# Antibody Fv variants against a 4-oxalocrotonate tautomerase-like domain

The site addressed on this 4-oxalocrotonate tautomerase-like domain-containing protein from Pseudomonadota is chemically mixed. Its helices place aliphatic side chains beside acidic and basic ones, while nearby loops present polar side chains and backbone groups. A binder has to cover the nonpolar surface while compensating the polar groups that it removes from water.

Target sequence: MPIINISVTGQPEPELSAKVAAKVSDLTQSHLRKDPSVTAVVVSYVDPRHWFAGGKSLASQQASSFWLDIKVVDGTNTKQELGAYIEAIFASFEDILGTVHPESYVLVHEVPAAAYGYGGKTQEFRYISGRLAVT

Starting antibody Fv: VH: QITLKESGPTLVKPTQTLTLTCTFSGFSLSLFADIGSWIRQPPGKALEWLALILNNDKKENNPSLKSRLTVTKDTSKNQVVLTMTNMDPVDTATYYCARSIFENYLHYWGQGTLVTVSS VL: DIQMTQSPSSLSTSVGDRVTITCRASQGISKELAWYQQKPGKAPKLLIYEASTLRSGVASRFSGSGSGTDFTFTISSLQPEDVATYFCQQAKEIPPTFGQGTKLEIK

Predicted complex (target, then binder):
Amino acid sequence: MPIINISVTGQPEPELSAKVAAKVSDLTQSHLRKDPSVTAVVVSYVDPRHWFAGGKSLASQQASSFWLDIKVVDGTNTKQELGAYIEAIFASFEDILGTVHPESYVLVHEVPAAAYGYGGKTQEFRYISGRLAVT
Amino acid sequence: QITLKESGPTLVKPTQTLTLTCTFSGFSLSLFADIGSWIRQPPGKALEWLALILNNDKKENNPSLKSRLTVTKDTSKNQVVLTMTNMDPVDTATYYCARSIFENYLHYWGQGTLVTVSS
Amino acid sequence: DIQMTQSPSSLSTSVGDRVTITCRASQGISKELAWYQQKPGKAPKLLIYEASTLRSGVASRFSGSGSGTDFTFTISSLQPEDVATYFCQQAKEIPPTFGQGTKLEIK
């Protein structure tokens, strides 16, 4: 159900992508209570010469960074859950990459159920269908 | 294909300084958030980790060898360099460079170079 | 430093047999443990990381398990090409430390 886009500084490395995707899926489950079997994770790599933080390239700062952009259905997570998730993601990227730039972002997009879906069905449709199945 | 190759002297006299160079091919040290490590193995003995250098130029040395070790990175030559001072016959070992893709796992290894310390 | 102790130091067995090697850490390392294979005159090769995660391209007969201080490496059916020395390594803290190795031979 969540869609997760991750950008990381560096060159593409499939083993790093697998490590990051696995860790992010685990944290998304444990903190946001989302099913890993329907969590989509895309990992992209950005040359640090083209990534700027504080007006300077990450290459010139000899720093790593990440951006994590996650979409979830609105009203399914509390502020406390979101805060813990943001902290855990940042800490995990520090473990995986070593030192990361402080301006590494986690953005949680809360999206209306009617505007969000997978497999050709909205999340609203899946909710209603589930309720009808128990009647 | 990513490869690592150690180069340097194979014979060193006691008290001399050893300088070993690890050259990376198929991979750019200037663009990767990787960890470069040096490890040695005395003949018939366990592996001993020596030093690492991180993508932010942070360095860590094995405390048991502390001031004897210097590790540097030359990204223009795609190289990591180990310097070890005051060599002794007990330092006779095969020296490896290695690359960690993440955390403290050693994903890629060079072929190793045997360094003998004797008069 | 975290001490790593392997058992046994050597093992001789037959092709097709199940091989088990154990590794103990002197303090808790969660699942931050690797297993390496080293053939004579060659560099170590990483087989398993995070205690149980098989590296890409490594044969499925290799497996690892454990958490905390006690870890197990298993070859489900020994093949002739598996003759080597096997090392564990803790990855939790610097300096990373290695077990003394287990020399595996075929009868």

All structures and binding effects here are computed, not measured, and may be mistaken. Residues are numbered sequentially along each chain, without an antibody numbering scheme. Each design is made from and compared with the reference, the best design so far, which is initially the starting Fv.

## The heavy-chain loops

Heavy-chain p.Phe102Asn, in CDR-H3, is predicted to bind much more weakly. In the reference, the Phe102 ring rests against Leu16, Lys19 and Ile96 on the target's helices, whereas the mutant has no reliable modelled pose. A small polar amide probably cannot replace a ring among these largely aliphatic side chains.

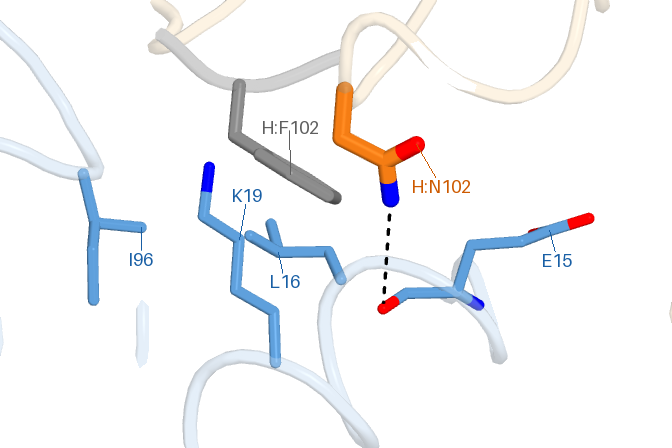
Heavy-chain p.Phe102Asn is shown with the old side chain in gray, the new one in orange, and target Glu15, Leu16, Lys19 and Ile96 in blue. Here and below, any dashes link polar atoms that lie close in one sampled model; the text goes by what most predictions agree on, which may be fewer bonds.

Heavy-chain p.Asn55Tyr + p.Phe102Ile is a far poorer predicted binder. Asn55, in CDR-H2, only grazes target Gln62 in the reference, and neither new side chain can be placed with confidence. Loss of the aromatic packing at position 102 is a plausible cause, but this design does not separate the mutations.

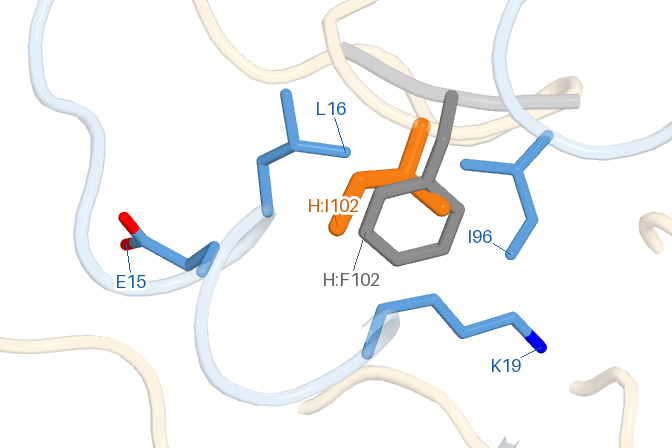
Heavy-chain p.Phe102Ile is shown with target Glu15, Leu16, Lys19 and Ile96.

In CDR-H1, heavy-chain p.Ser28Met + p.Leu31Gln is predicted to diminish binding. Ser28 has no persistent target contact, while Leu31 lies against target Pro48 and Arg49. The mutant's pose is uncertain. Glutamine may suit the proline ring less well than leucine does, although the methionine could also contribute.

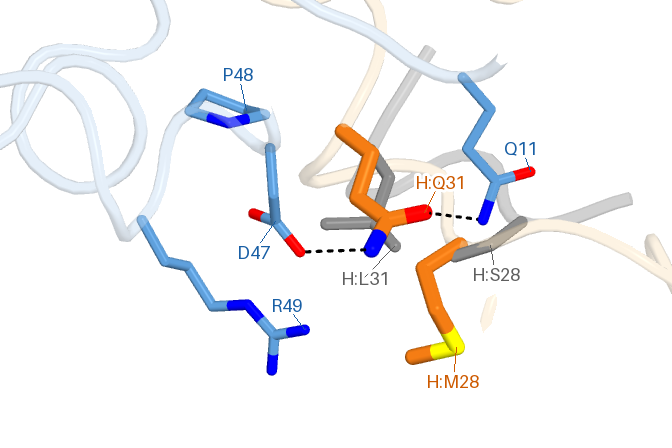
Heavy-chain p.Ser28Met + p.Leu31Gln is shown with target Gln11, Asp47, Pro48 and Arg49.

Heavy-chain p.Ala33Asp, also in CDR-H1, is predicted to be strongly deleterious. Alanine makes only marginal contact with target Ser64, and the aspartate design yields no dependable complex. So little contact is at stake that the penalty more likely comes from the added carboxylate, which is costly to bury without a countercharge.

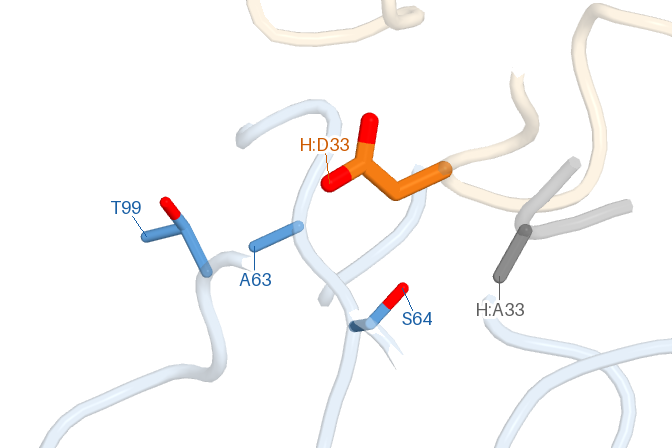
Heavy-chain p.Ala33Asp is shown with target Ala63, Ser64 and Thr99.

With heavy-chain p.Phe32Glu + p.Phe102Tyr, the Fv is expected to be a much weaker binder. Phe32, in CDR-H1, covers target loop residues Gly10 and Gln11 in the reference, and the mutant's contacts are unresolved. One ring gives way to a charge and the other gains a hydroxyl, so either mutation could disturb nonpolar packing.

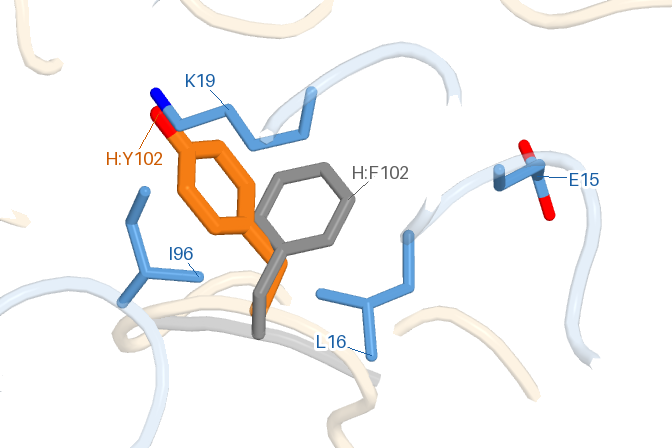
Heavy-chain p.Phe102Tyr is overlaid on the reference pose, with target Glu15, Leu16, Lys19 and Ile96.

Heavy-chain p.Phe27Ser is predicted to bind more weakly. This CDR-H1 phenylalanine merely brushes target Gln11, and the mutant cannot be positioned reliably, so direct contacts do not explain the result. The ring may instead support the shape of its own loop.

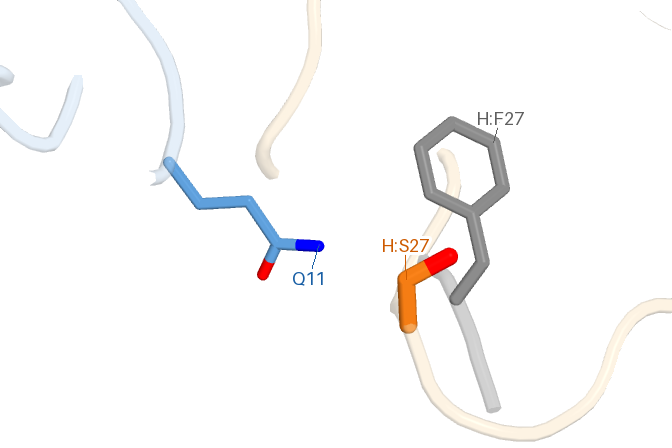
Heavy-chain p.Phe27Ser is shown with target Gln11.

## CDR-H3 and the helical patch

Heavy-chain p.Ile101Arg + light-chain p.Glu50Ala is predicted to diminish binding sharply. In the reference, still the starting Fv, heavy-chain Ile101 sits against target Glu15 and Leu16, and light-chain Glu50 in CDR-L2 packs against target Lys19 and forms a salt bridge with it. No convincing pose emerges for the mutant. Placing a charge beside the leucine and removing a partner of the lysine could each be costly.

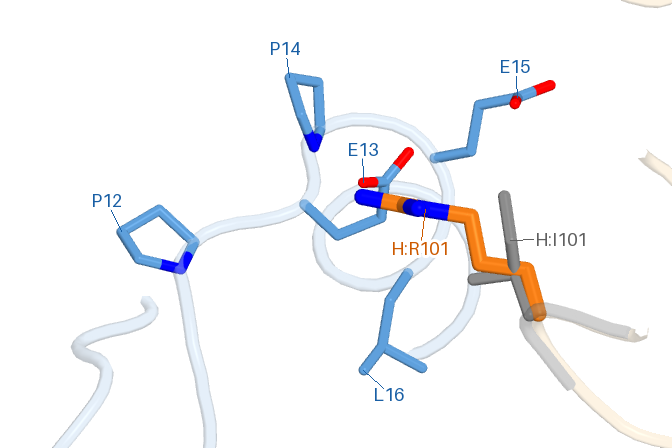
Heavy-chain p.Ile101Arg is overlaid on the reference pose, with target Pro12, Glu13, Pro14, Glu15 and Leu16.

Heavy-chain p.Ile101Phe is a much poorer predicted binder. The isoleucine's packing against target Glu15 and Leu16 has no trustworthy counterpart in the mutant model. Because both side chains are hydrophobic, the result suggests that size and shape matter here.

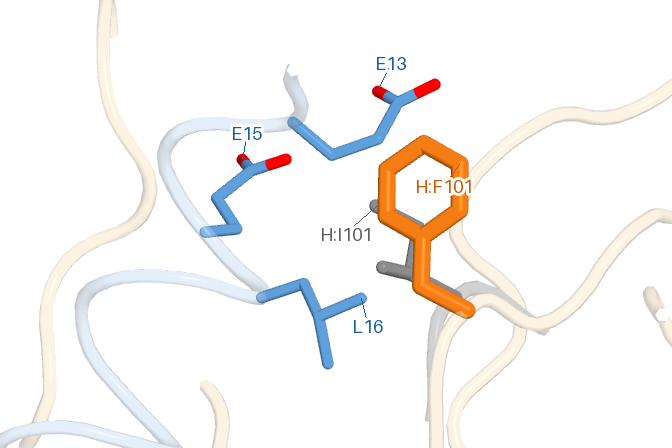
Heavy-chain p.Ile101Phe is shown with target Glu13, Glu15 and Leu16.

At the same position, heavy-chain p.Ile101Asn is predicted to be strongly deleterious. The mutant's placement is again uncertain. Asparagine is nearer to isoleucine in size, but presumably lacks the nonpolar surface to cover target Leu16 and the methylenes of Glu15.

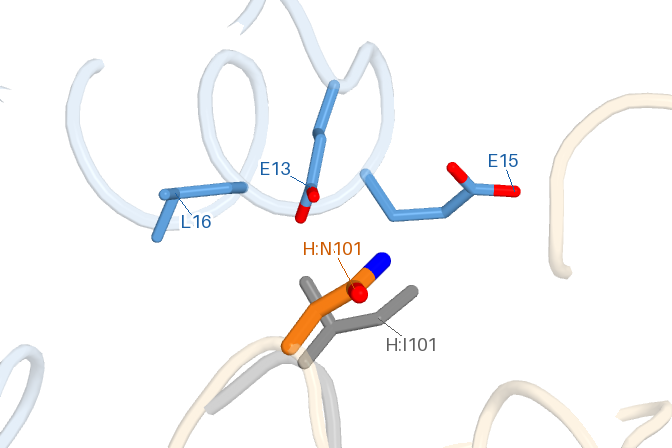
Heavy-chain p.Ile101Asn is shown with target Glu13, Glu15 and Leu16.

Heavy-chain p.Phe102Ile on its own is predicted to bind far more weakly. No well-defined interface replaces the ring's contacts with target Leu16, Lys19 and Ile96, perhaps because a shorter, branched side chain cannot span them. This mutation is enough to account for the earlier paired result, leaving the effect of heavy-chain p.Asn55Tyr unknown.

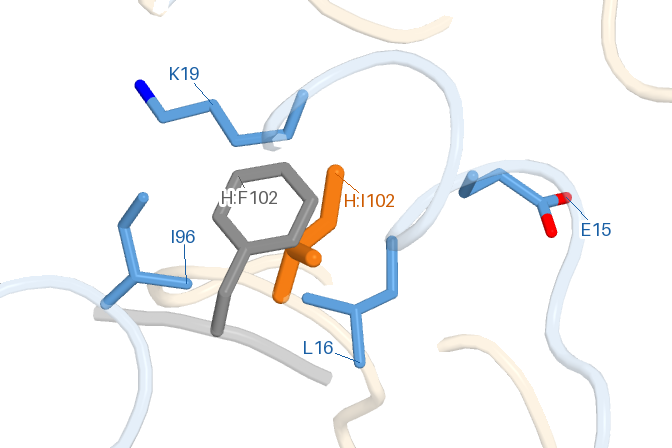
Heavy-chain p.Phe102Ile is shown beside target Glu15, Leu16, Lys19 and Ile96.

The design with heavy-chain p.Phe32Leu + p.His107Asp is expected to be a far weaker binder. In the reference, Phe32 meets target Gly10 and Gln11, and His107 in CDR-H3 lightly touches target Glu15. The new contacts cannot be assigned. Leucine may cover the loop less fully, aspartate may repel the glutamate, or both.

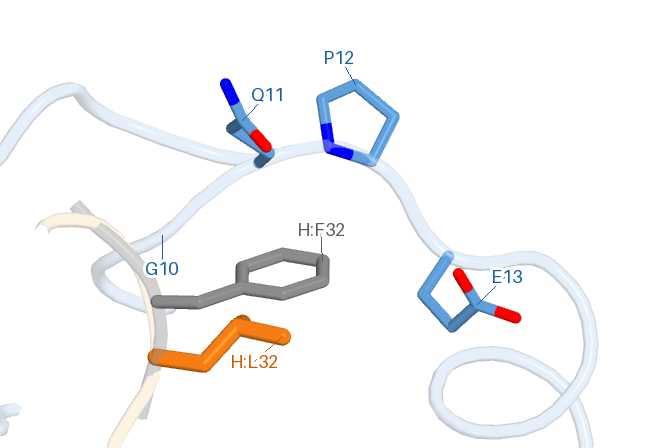
Heavy-chain p.Phe32Leu is overlaid on the reference pose, with target Gly10, Gln11, Pro12 and Glu13.

Heavy-chain p.Phe102Trp is predicted to diminish binding greatly. Tryptophan remains aromatic, yet finds no reliable arrangement against target Leu16, Lys19 and Ile96. Together with the asparagine and isoleucine results, this suggests a site closely matched to a phenyl ring. The starting Fv remains the reference.

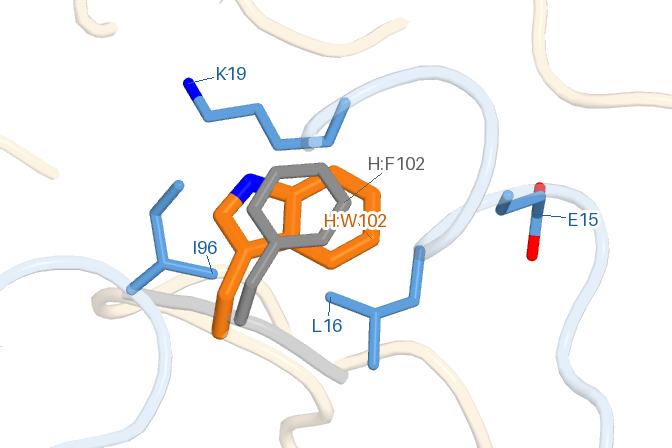
Heavy-chain p.Phe102Trp is shown with target Glu15, Leu16, Lys19 and Ile96.

## CDR-H1 and CDR-L2

Heavy-chain p.Ala33Asn + light-chain p.Arg55Lys is predicted to be beneficial. Where alanine scarcely reaches target Ser64, Asn33 hydrogen-bonds to it and to the backbone of target Leu97. Unlike aspartate, the amide is neutral and can donate hydrogen bonds, which may explain the contrast between these designs. Light-chain Lys55, in CDR-L2, keeps the arginine's packing against target Glu15 but lacks its salt bridge in this model.

Elsewhere, heavy-chain Phe32 and His107 gain packing against target Pro48 and Glu15, respectively, and heavy-chain Tyr108 gains a hydrogen bond to target Glu13. Neither mutation is isolated here, and both pass into the new reference.

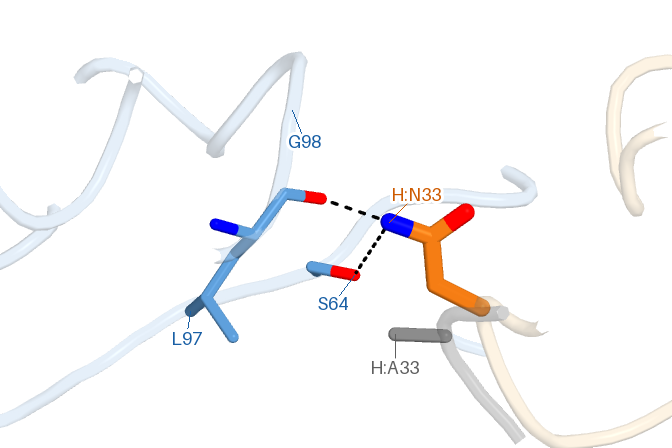
Heavy-chain p.Ala33Asn is shown with target Ser64, Leu97 and Gly98.

Light-chain p.Lys55His + p.Ser56Tyr is a far poorer predicted binder. In the reference, Lys55 lies against target Glu15, which Ser56 hydrogen-bonds through both backbone and side chain. The mutant has no credible pose. A shorter, mostly neutral histidine and a bulky tyrosine could each disrupt this arrangement around the carboxylate, and neither is kept.

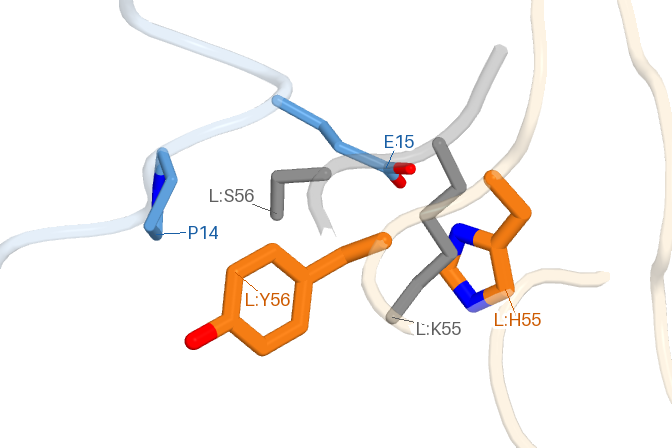
Light-chain p.Lys55His + p.Ser56Tyr is shown with target Pro14 and Glu15.

Heavy-chain p.Asp34Lys, in CDR-H1, is predicted to boost binding greatly. Aspartate has no stable target contact, whereas lysine packs against target Leu97, presumably through its methylene chain. Neighboring heavy-chain Asn33 gains hydrogen bonds to the backbone and side chain of target Thr9, as well as packing against Ser64. Meanwhile, heavy-chain Leu31 loses contact with target Arg49, and heavy-chain Phe32 with target Gly10 and Pro48.

The lysine forms no modelled salt bridge with the target, so the benefit may reflect its packing, a resettling of the loop, or removal of a negative charge. This design becomes the reference.

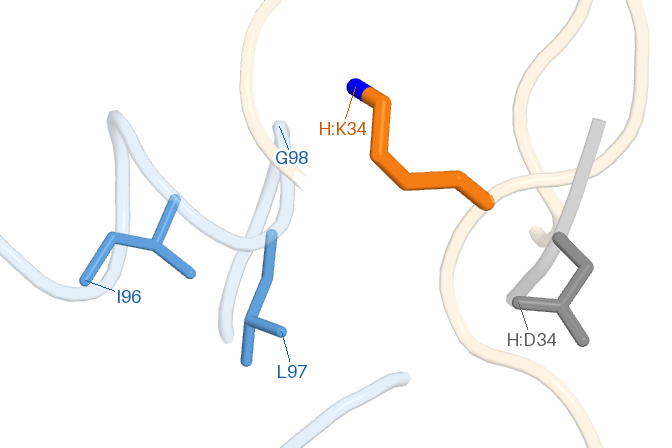
Heavy-chain p.Asp34Lys is shown with target Ile96, Leu97 and Gly98.

Light-chain p.Lys55Arg, a return to the starting residue, is predicted to bind more tightly. In the current reference, Lys55 does form a salt bridge with target Glu15, but arginine combines that bridge with packing. Its broad guanidinium group probably serves both roles more readily. The mutation is retained.

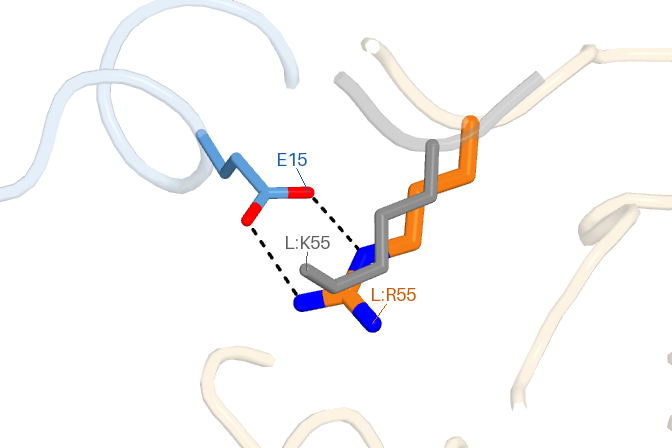
Light-chain p.Lys55Arg is shown with target Glu15.

## The assembled interface

The best design overall is the starting Fv with heavy-chain p.Ala33Asn + p.Asp34Lys and an unchanged light-chain sequence. It is expected to be a much stronger binder than the start, and its interface is modelled with confidence.

Final antibody Fv: VH: QITLKESGPTLVKPTQTLTLTCTFSGFSLSLFNKIGSWIRQPPGKALEWLALILNNDKKENNPSLKSRLTVTKDTSKNQVVLTMTNMDPVDTATYYCARSIFENYLHYWGQGTLVTVSS VL: DIQMTQSPSSLSTSVGDRVTITCRASQGISKELAWYQQKPGKAPKLLIYEASTLRSGVASRFSGSGSGTDFTFTISSLQPEDVATYFCQQAKEIPPTFGQGTKLEIK

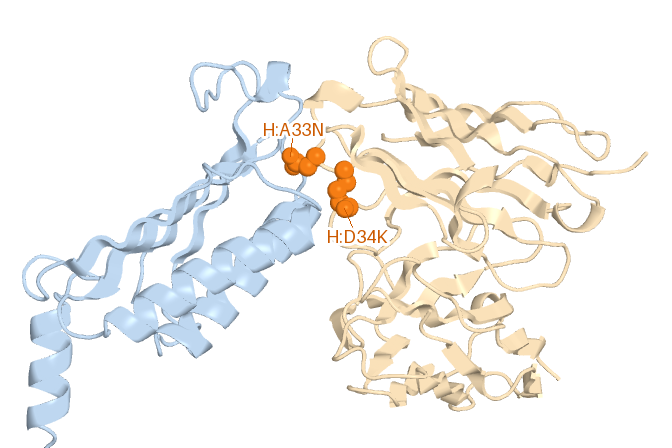
The whole final complex is shown with the target in pale blue, the binder in pale orange, and the side chains of heavy-chain p.Ala33Asn + p.Asp34Lys as orange spheres.

The predictions favor a closely fitted nonpolar center, with heavy-chain Ile101 against target Glu15 and Leu16 and heavy-chain Phe102 across target Leu16, Lys19 and Ile96. Complementary charges surround it in the model. Light-chain Arg55 pairs with target Glu15, light-chain Glu50 and heavy-chain Glu103 with target Lys19, and heavy-chain Arg99 with target Glu13. Of these charged positions, only light-chain 55 is varied alone, and arginine is preferred there to lysine.

In heavy-chain CDR-H1, the favored design has phenylalanine at position 27, leucine at 31 against target Gln11 and Pro48, a neutral amide at 33 bonded to target Thr9 and Ser64, and a long lysine at 34 against target Leu97. The predictions disfavor aspartate at heavy-chain 33 or 34, and polar or differently sized replacements at heavy-chain 101 and 102. Paired mutations also suggest caution in disturbing heavy-chain Phe32 or the light-chain contacts with target Glu15 and Lys19.